# Nanobody design against a Flavobacterium Mop domain-containing protein

Target sequence: MNVLQGIITEIKSHEGLSLVKVKANDFVFSSIVLDTPETAGYLKLDNVVKIIFKETEVIISTALNPNISIQNQLLCRVESIKKGVILSQVTLMAGKQTIESIITTNACEQLALHENDNVMALIKTNEVSLSAHD

Starting nanobody, numbered sequentially rather than by an antibody scheme: EVQLQASGGGLVQAGGSLRLSCAASGSINSMYVFAWYRQSPGKERELVAKSLTGRKIYADSVKGRFTISNDAAKNTVDLQMNSLKPEDTAVYYCNANVYVQVDGRVYKYDVWGQGTQVTVSS

The predicted pose of the binder on its target:
């Protein structure tokens, strides 16, 4: 699990669904939650929240401005690569924070990933969860 | 605005060593791809070494003698020059491709430092 801390900066709600923007350092995450400010008290502007997403849901692009519908796009540098037989764990630096990505070793090789590469980390809005701080 | 400051040049005898250093300043949260170029009087600027993503590229004339290294935490790049020859006499320039993300979009621009003179006497 990747867990970051951020501050809610925007909430757009419609019929039990909210699109929430959360600022974490220099990045703004988008998350879709099945809550509204009326149903979940933590959904308030300026509240501190946890931003949660699985390592297996972090897509890596070597194109830095990909034309793709994924809304969470973070400029990262590859810090380390731990290659397994089937799966590789890629540690990314997003500013001062680390993000873990798990991709197939085939994908890692096809992308020719190396330490210190500049890449985009891509996470779909529906794969990002929010949790109240404490 | 990112600025590059190169240092470490000077006069050295043939067979000697020098270490050039280049530091990037200005932008926080920028990512850099560094290179060293050199230019002798009356000649075109030529690539000496480049620190690509996960790879290092050297001009044939310096392979085995020069080593490029970068420290991402300090935003610096160094060029260790060993077994120097009079033919290595030139002004050495550091260069960076700088990547910054602003409002989700990544911008790329090219930055050059002022040169540092390296003189190798026989």
């Amino acid at each position: 699990m990747n867990v970051l801390q951020g501050i809610i900066t925007e909430i757009k709600s419609h019929e039990g669904l909210s699109l929430v923007k959360v600022k974490a350092n220099d990045f703004v995450f988008s998350s879709i939650v099945l809550d509204t400010p009326e149903t979940a008290g933590y959904l308030k502007l300026d509240n501190v929240v946890k931003i949660i997403f699985k390592e297996t849901e972090v897509i890596i692009s070597t194109a830095l401005n990909p034309n793709i519908s994924i809304q969470n796009q973070l400029l990262c540098r590859v810090e380390s690569i731990k290659k397994g037989v089937i799966l590789s764990q890629v540690t990314l630096m997003a500013g001062k924070q680390t993000i873990e990505s798990i991709i197939t070793t085939n994908a890692c090789e096809q992308l020719a990933l190396h330490e210190n590469d500049n890449v985009m980390a891509l996470i779909k809005t529906n794969e990002v969860s929010l949790s109240a701080h404490d | 605005e990112v600025q590059l400051q190169a240092s470490g040049g000077g006069l050295v005898q043939a067979g000697g060593s020098l270490r050039l250093s280049c530091a990037a300043s200005g932008s926080i949260n920028s990512m850099y791809v560094f290179a060293w170029y050199r230019q002798s009087p009356g000649k075109e600027r030529e690539l000496v070494a480049k620190s690509l993503t996960g790879r290092k590229i050297y001009a044939d004339s310096v392979k085995g003698r020069f080593t490029i290294s970068n420290d991402a935490a300090k935003n610096t790049v160094d060029l260790q020059m060993n077994s120097l020859k009079p033919e290595d006499t030139a002004v050495y320039y550091c260069n960076a491709n700088v990547y910054v993300q602003v409002d989700g979009r990544v911008y790329k621009y090219d930055v050059w430092g002022q040169g540092t003179q390296v003189t190798v006497s026989s």

All structures and changes in binding described here are computational predictions, unconfirmed by experiment.

## Val33 to Asn and Gly54 to Tyr

This variant scores level with the starting design, which remains the running best. In CDR2, Gly54 makes a backbone hydrogen bond with target Glu115; tyrosine instead rests against His114 and hydrogen bonds to it and Asp117. In CDR1, Val33 only grazes target Asn118, and asparagine finds no steady partner. Binder Met31 also loses target Leu75 and Cys76, so gains and losses may cancel.

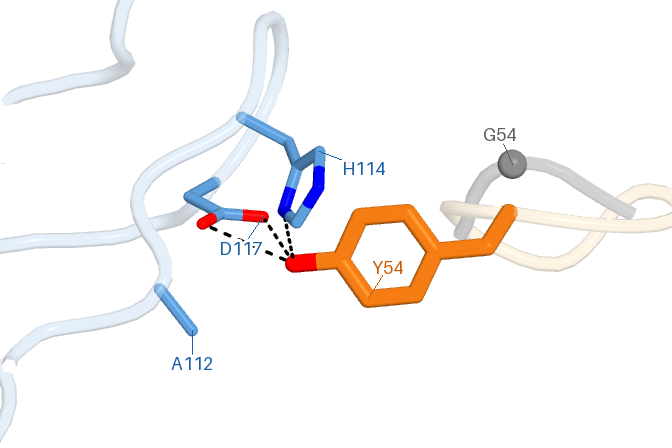
Gly54 to Tyr near target Ala112, His114 and Asp117, with the old binder overlaid on the new pose (old side chain gray, new orange, target blue). In every panel, a dashed line is a polar contact in that particular model; the text counts only contacts that most of the models share.

## Tyr99 to Asp and Gln101 to Phe

The modelled interaction gets weaker, and both CDR3 mutations are dropped. Tyr99 lies against target Leu64, while Gln101 hydrogen bonds to the backbone of target Gln73 and Leu75. The variant cannot be placed reliably. Aspartate is a poor partner for leucine and phenylalanine's ring cannot make those hydrogen bonds, so either could be responsible.

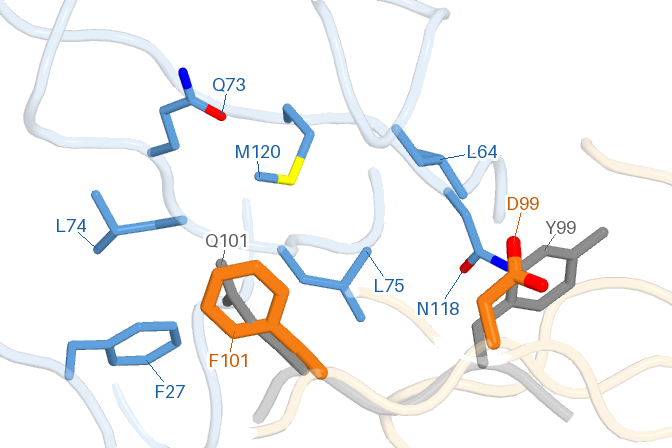
Gln101 to Phe and Tyr99 to Asp, overlaid on the earlier pose near target Leu64, Gln73 and Leu75.

## Asn29 to Trp and Met31 to Phe

This CDR1 pair scores above the starting design and becomes the running best. Asn29 gives up a hydrogen bond to target Asp26, and tryptophan just brushes Leu75. Met31 had rested on target Leu75, Cys76, Arg77 and Asn118; Phe31 hydrogen bonds through its backbone to the last two. The pose shifts, bringing binder Ile28 against target Asp26 and Phe27, and the gain cannot be assigned to either mutation.

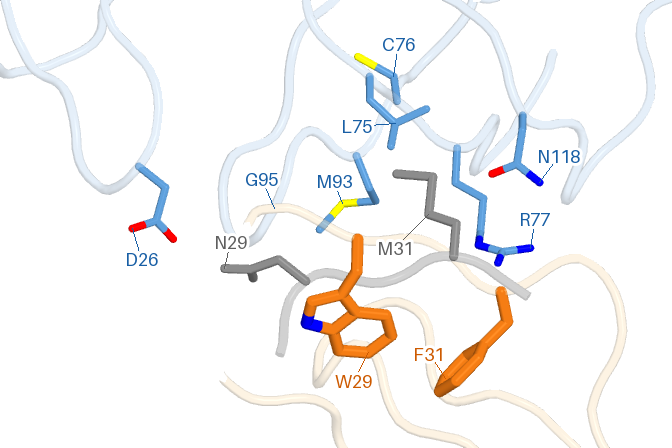
Met31 to Phe and Asn29 to Trp, with target Asp26, Leu75, Arg77 and Asn118.

## Arg105 to Asp

The variant is predicted to bind much more tightly and takes over as the running best. CDR3's Arg105 has only a marginal contact with target Asn65, and aspartate has no steady one. The pose moves again: binder Phe31 settles onto target Leu75 and Cys76, and binder Trp29 reaches Gly95, while Ile28 loses its contacts. The charge reversal probably helps indirectly, perhaps by favoring this seating.

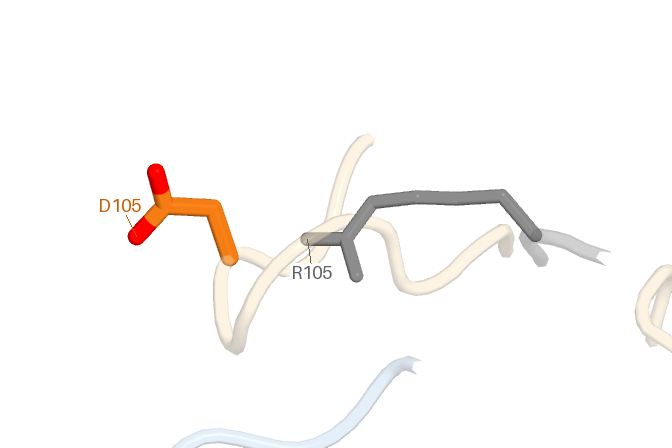
Arg105 to Asp, with the old binder overlaid on the new pose and no target residue close enough to draw.

## Ile28 to Asp and Trp29 to Asp

The modelled interaction gets stronger, and both CDR1 aspartates join the running best. Position 28 has no steady target contact before or after. Trp29 had leaned on target Asp26, Phe27 and Gly95, whereas Asp29 puts a negative charge close to Asp26, which would ordinarily repel it. These contacts do not explain the gain.

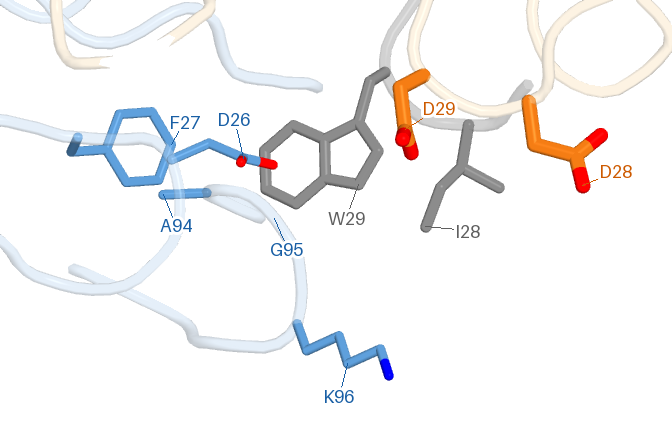
Trp29 to Asp and Ile28 to Asp, near target Asp26, Phe27 and Gly95.

## Asn97 to Asp

Predicted binding is essentially unchanged, so Asn97 stays. Neither residue at this CDR3 position holds a contact with the target, although binder Gln101 gains one with target Leu75. Extra negative charge evidently does not help everywhere.

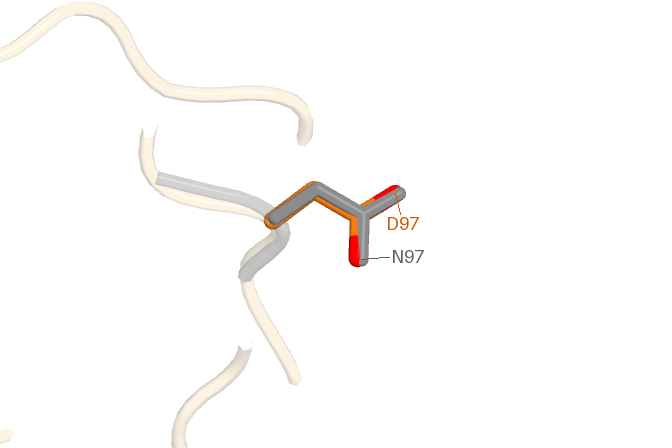
Asn97 to Asp, with no target residue near enough to show.

## Phe31 to Val and Asp103 to Lys

By the model, this variant is far less likely to bind than the running best. The smaller Val31 retains target Leu75 and Asn118 but loses Cys76. In CDR3, Asp103 forms a salt bridge with target Lys23 and a backbone hydrogen bond with Asp26; lysine keeps only the latter. Both the reduced packing and a positive charge in place of Lys23's partner are plausible costs.

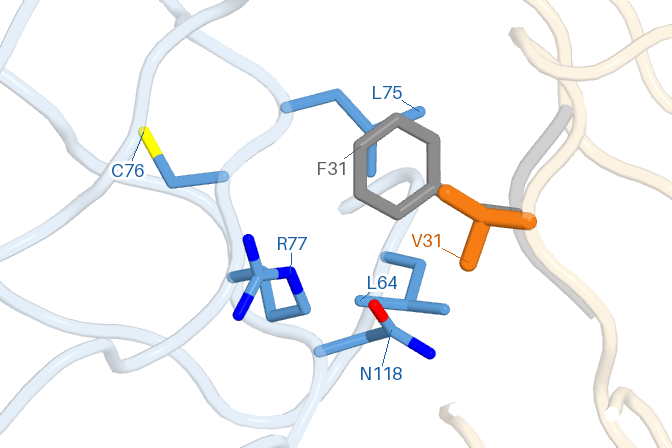
Phe31 to Val, with target Leu75, Cys76 and Asn118.

## Ser30 to Ala

The variant scores about the same as the running best and is not adopted. Neither serine nor alanine at this CDR1 position engages the target steadily, which suggests that the hydroxyl is dispensable in this pose.

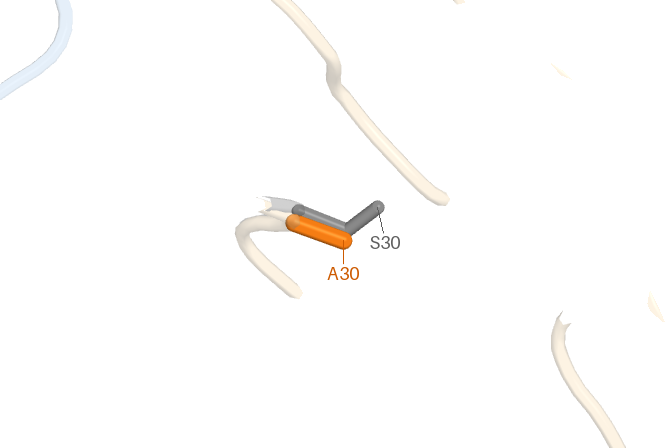
Ser30 to Ala, with no target residue within drawing range.

## Gly54 to Tyr

On its own, this mutation makes the modelled interaction much weaker. Gly54 now sits at the fringe of target Leu111 and Ala112, and tyrosine lies against Thr62, without the hydrogen bonds it made earlier. It was tolerated alongside Val33 to Asn in the starting design, so its effect seems to depend on the pose or the surrounding sequence. Glycine stays.

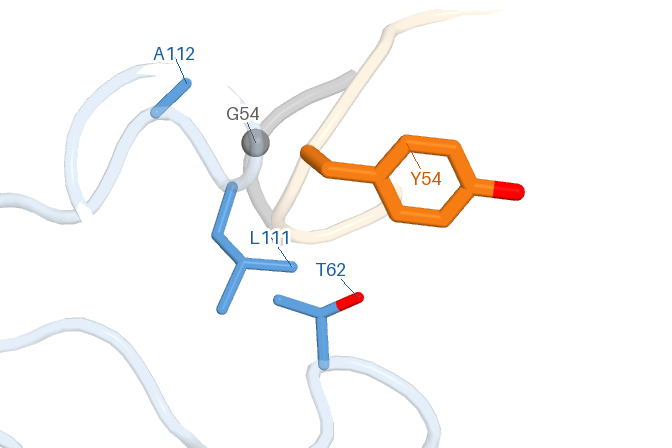
Gly54 to Tyr, near target Thr62, Leu111 and Ala112.

## Gln101 to Arg and Asp103 to Glu

This pair is far inferior to the running best by the score. Gln101 rests on target Phe27 and hydrogen bonds to the backbone of Gln73 and Leu75, while Asp103 pairs with target Lys23. No dependable pose emerges for the variant. Arginine adds length and charge, and glutamate moves the acid outward; either might upset a close polar fit.

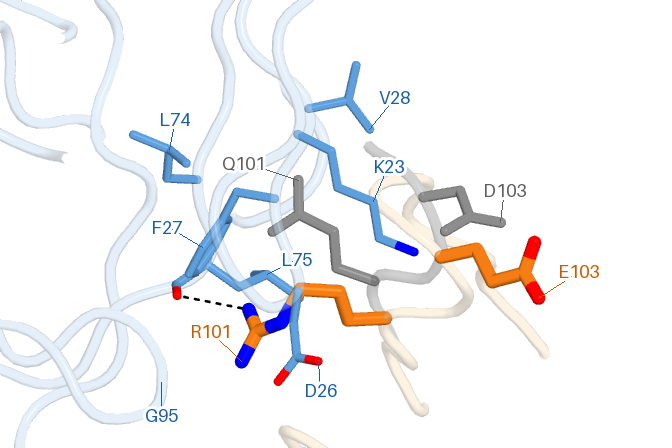
Gln101 to Arg and Asp103 to Glu, with target Lys23, Asp26, Phe27 and Leu75.

## Tyr99 to Phe and Gly104 to Phe

The variant is predicted to bind much more weakly and is set aside. Phe99 preserves tyrosine's contacts with target Leu64 and Asn65. Phe104 meets target Val28 and Gln71 but lacks Gly104's backbone hydrogen bond to Asp26, and binder Val106 loses target Asn65. Disturbance of CDR3 at the glycine is the likelier cause, though the missing tyrosine hydroxyl could contribute.

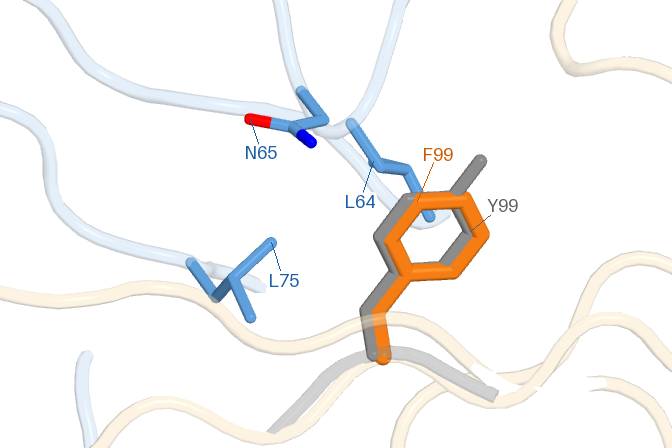
Tyr99 to Phe, beside target Leu64, Asn65 and Leu75.

## Thr53 to Leu and Asp103 to Gln

Together these score far below the running best. In CDR2, Thr53 sits against target Thr62 and Asp117 and hydrogen bonds to the backbone of Asn118. The variant's placement is uncertain, but leucine has no hydroxyl to offer and neutral glutamine cannot form Asp103's salt bridge with target Lys23. Either loss could matter.

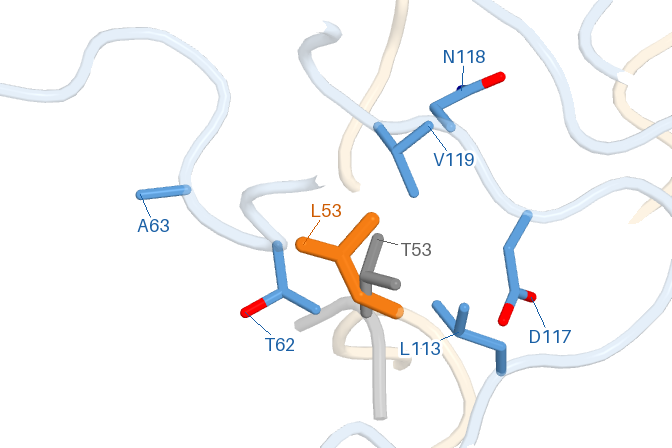
Thr53 to Leu, with target Thr62, Asp117 and Asn118.

## Tyr32 to Gly

The modelled interaction becomes far weaker, so Tyr32 is retained. Both residues make only slight contact with target Asn118, leaving the loss unexplained by the interface. The ring may support the shape of CDR1 or its neighboring loops, which a flexible glycine would do poorly.

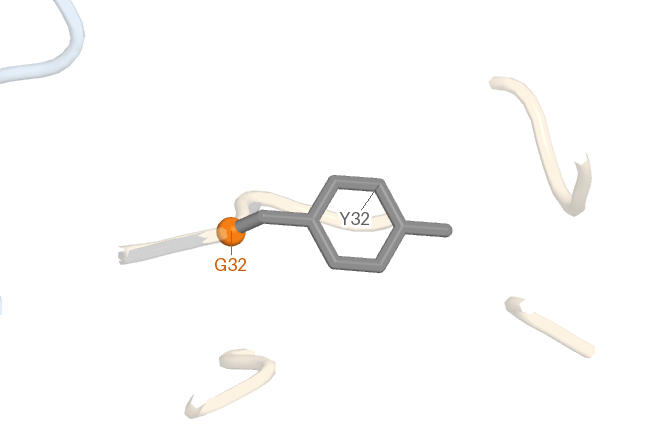
Tyr32 to Gly, with no target residue close enough to appear.

## Val106 to Ile

This variant is about as likely to bind as the running best, by the model, and valine stays. Val106 in CDR3 touches target Asn65, whereas the slightly longer isoleucine touches Met120. The exchange of one contact for another appears to be even.

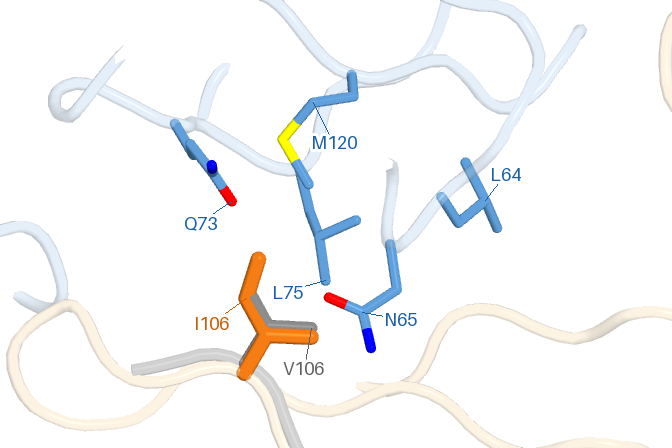
Val106 to Ile, near target Asn65 and Met120.

## Phe31 to Leu and Tyr32 to Phe

By the score, this variant is inferior to the running best. Like valine, Leu31 keeps target Leu75 and Asn118 but loses Cys76. Phe32 turns a glancing contact with target Asn118 into a backbone hydrogen bond, while binder Tyr99 loses target Asn65. Position 31 may need the ring's reach, although neither smaller residue was tested alone.

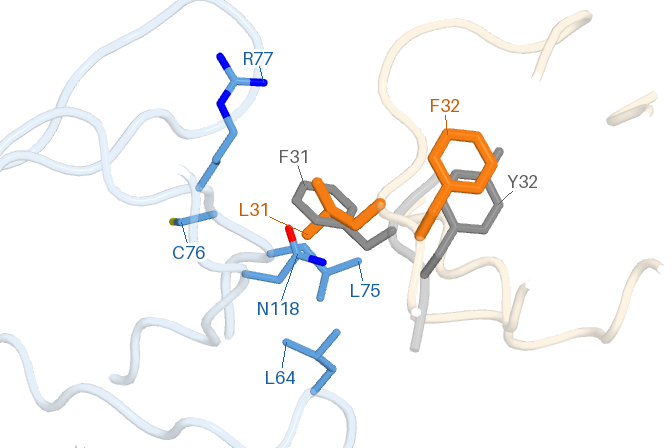
Phe31 to Leu and Tyr32 to Phe, with target Leu75, Cys76 and Asn118.

## Tyr32 to Glu and Tyr99 to Val

Predicted binding is much weaker than for the running best, and the variant has no trustworthy pose. The mutations remove one ring at the edge of target Asn118 and another covering Leu64 and Asn65. Glutamate may fail to support CDR1, and valine may be too short to cover that surface.

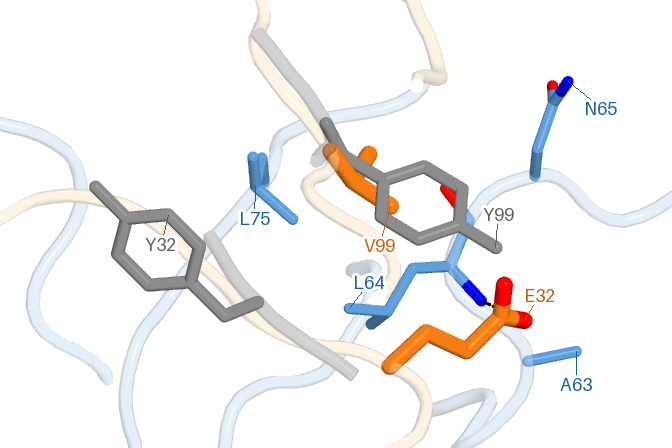
Tyr99 to Val and Tyr32 to Glu, near target Leu64, Asn65 and Leu75.

## Tyr32 to Trp and Gly104 to His

This combination scores well below the running best, a large loss. Trp32 gains a backbone hydrogen bond to target Asn118. His104, however, loses glycine's bond to target Asp26 and only skims Lys21 and Val28. Phenylalanine lost the same bond, suggesting that a bulky residue here disrupts the backbone pairing, though tryptophan may share the blame.

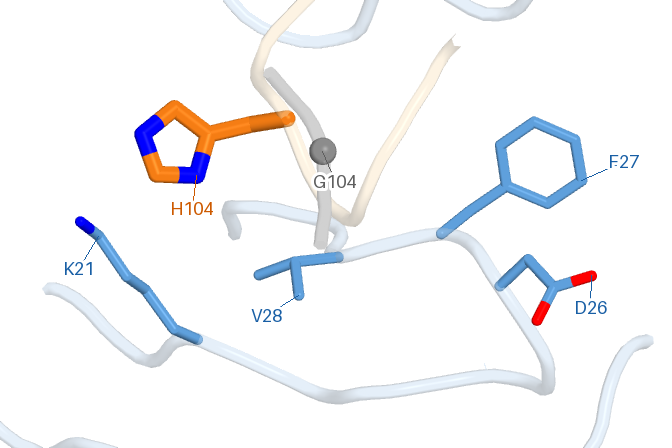
Gly104 to His, with target Lys21, Asp26 and Val28.

## Thr53 to Tyr and Tyr99 to Ser

The model makes this variant far less likely to bind and cannot settle on its position. Tyrosine may crowd threonine's site by target Thr62, Asp117 and Asn118, while serine offers little to cover Leu64 and Asn65. Their effects cannot be separated, and neither is kept.

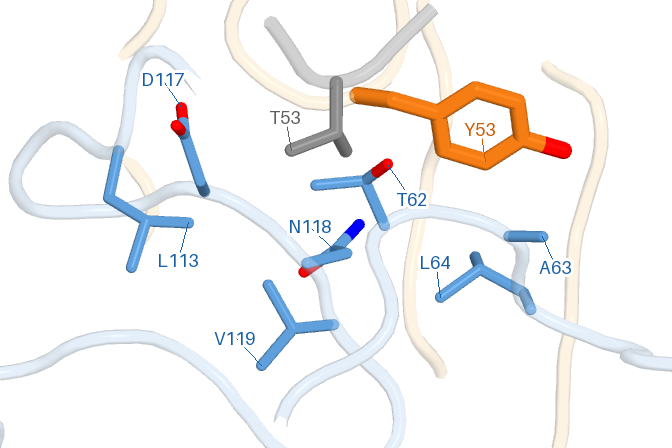
Thr53 to Tyr, among target Thr62, Asp117 and Asn118.

## What the target wants from a binder

The best design carries Ile28 to Asp, Asn29 to Asp (by way of Trp), Met31 to Phe and Arg105 to Asp. It has a confidently modelled interface and is predicted to bind much more tightly than the starting nanobody.

Final sequence: EVQLQASGGGLVQAGGSLRLSCAASGSDDSFYVFAWYRQSPGKERELVAKSLTGRKIYADSVKGRFTISNDAAKNTVDLQMNSLKPEDTAVYYCNANVYVQVDGDVYKYDVWGQGTQVTVSS

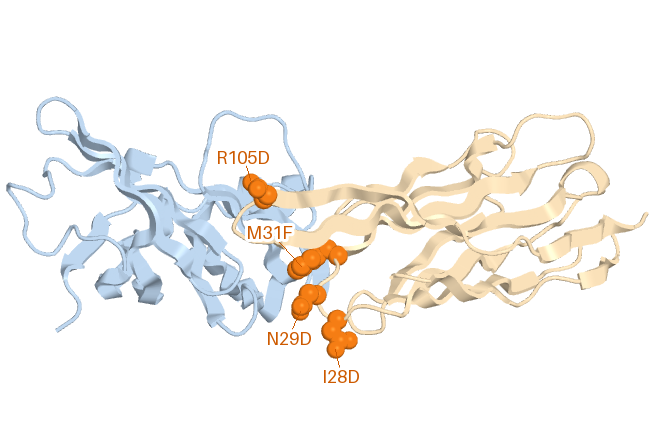
The final complex, with the target pale blue, the binder pale orange and side chains that differ from the start as orange spheres.

The predictions favor aromatic coverage from binder Phe31 over target Leu75, Cys76 and Asn118, and from binder Tyr99 over target Leu64 and Asn65. Polar contacts complete the site: a small hydroxyl-bearing residue at binder position 53 for the backbone of target Asn118, and a glutamine at 101 for the backbone of Gln73 and Leu75. Binder Asp103 supplies a short acid for target Lys23 and, with Gly104, pairs with the backbone of Asp26. These preferences are inferred from contacts and paired mutations.

Single mutations give firmer evidence. The predictions strongly favor aspartate over arginine at binder position 105 and, in the final design, tyrosine over glycine at 32 and glycine over tyrosine at 54, although these residues have little direct contact. The aspartates at 28 and 29 are favored as a pair, for unclear reasons, and positions 30, 97 and 106 tolerate the conservative changes tried.

The changes the predictions discourage are shrinking the rings at binder positions 31, 32 and 99, adding bulk at 53, 54 or 104, and replacing Gln101 or Asp103. New contacts alone are a poor guide, since several variants gain them and still score lower.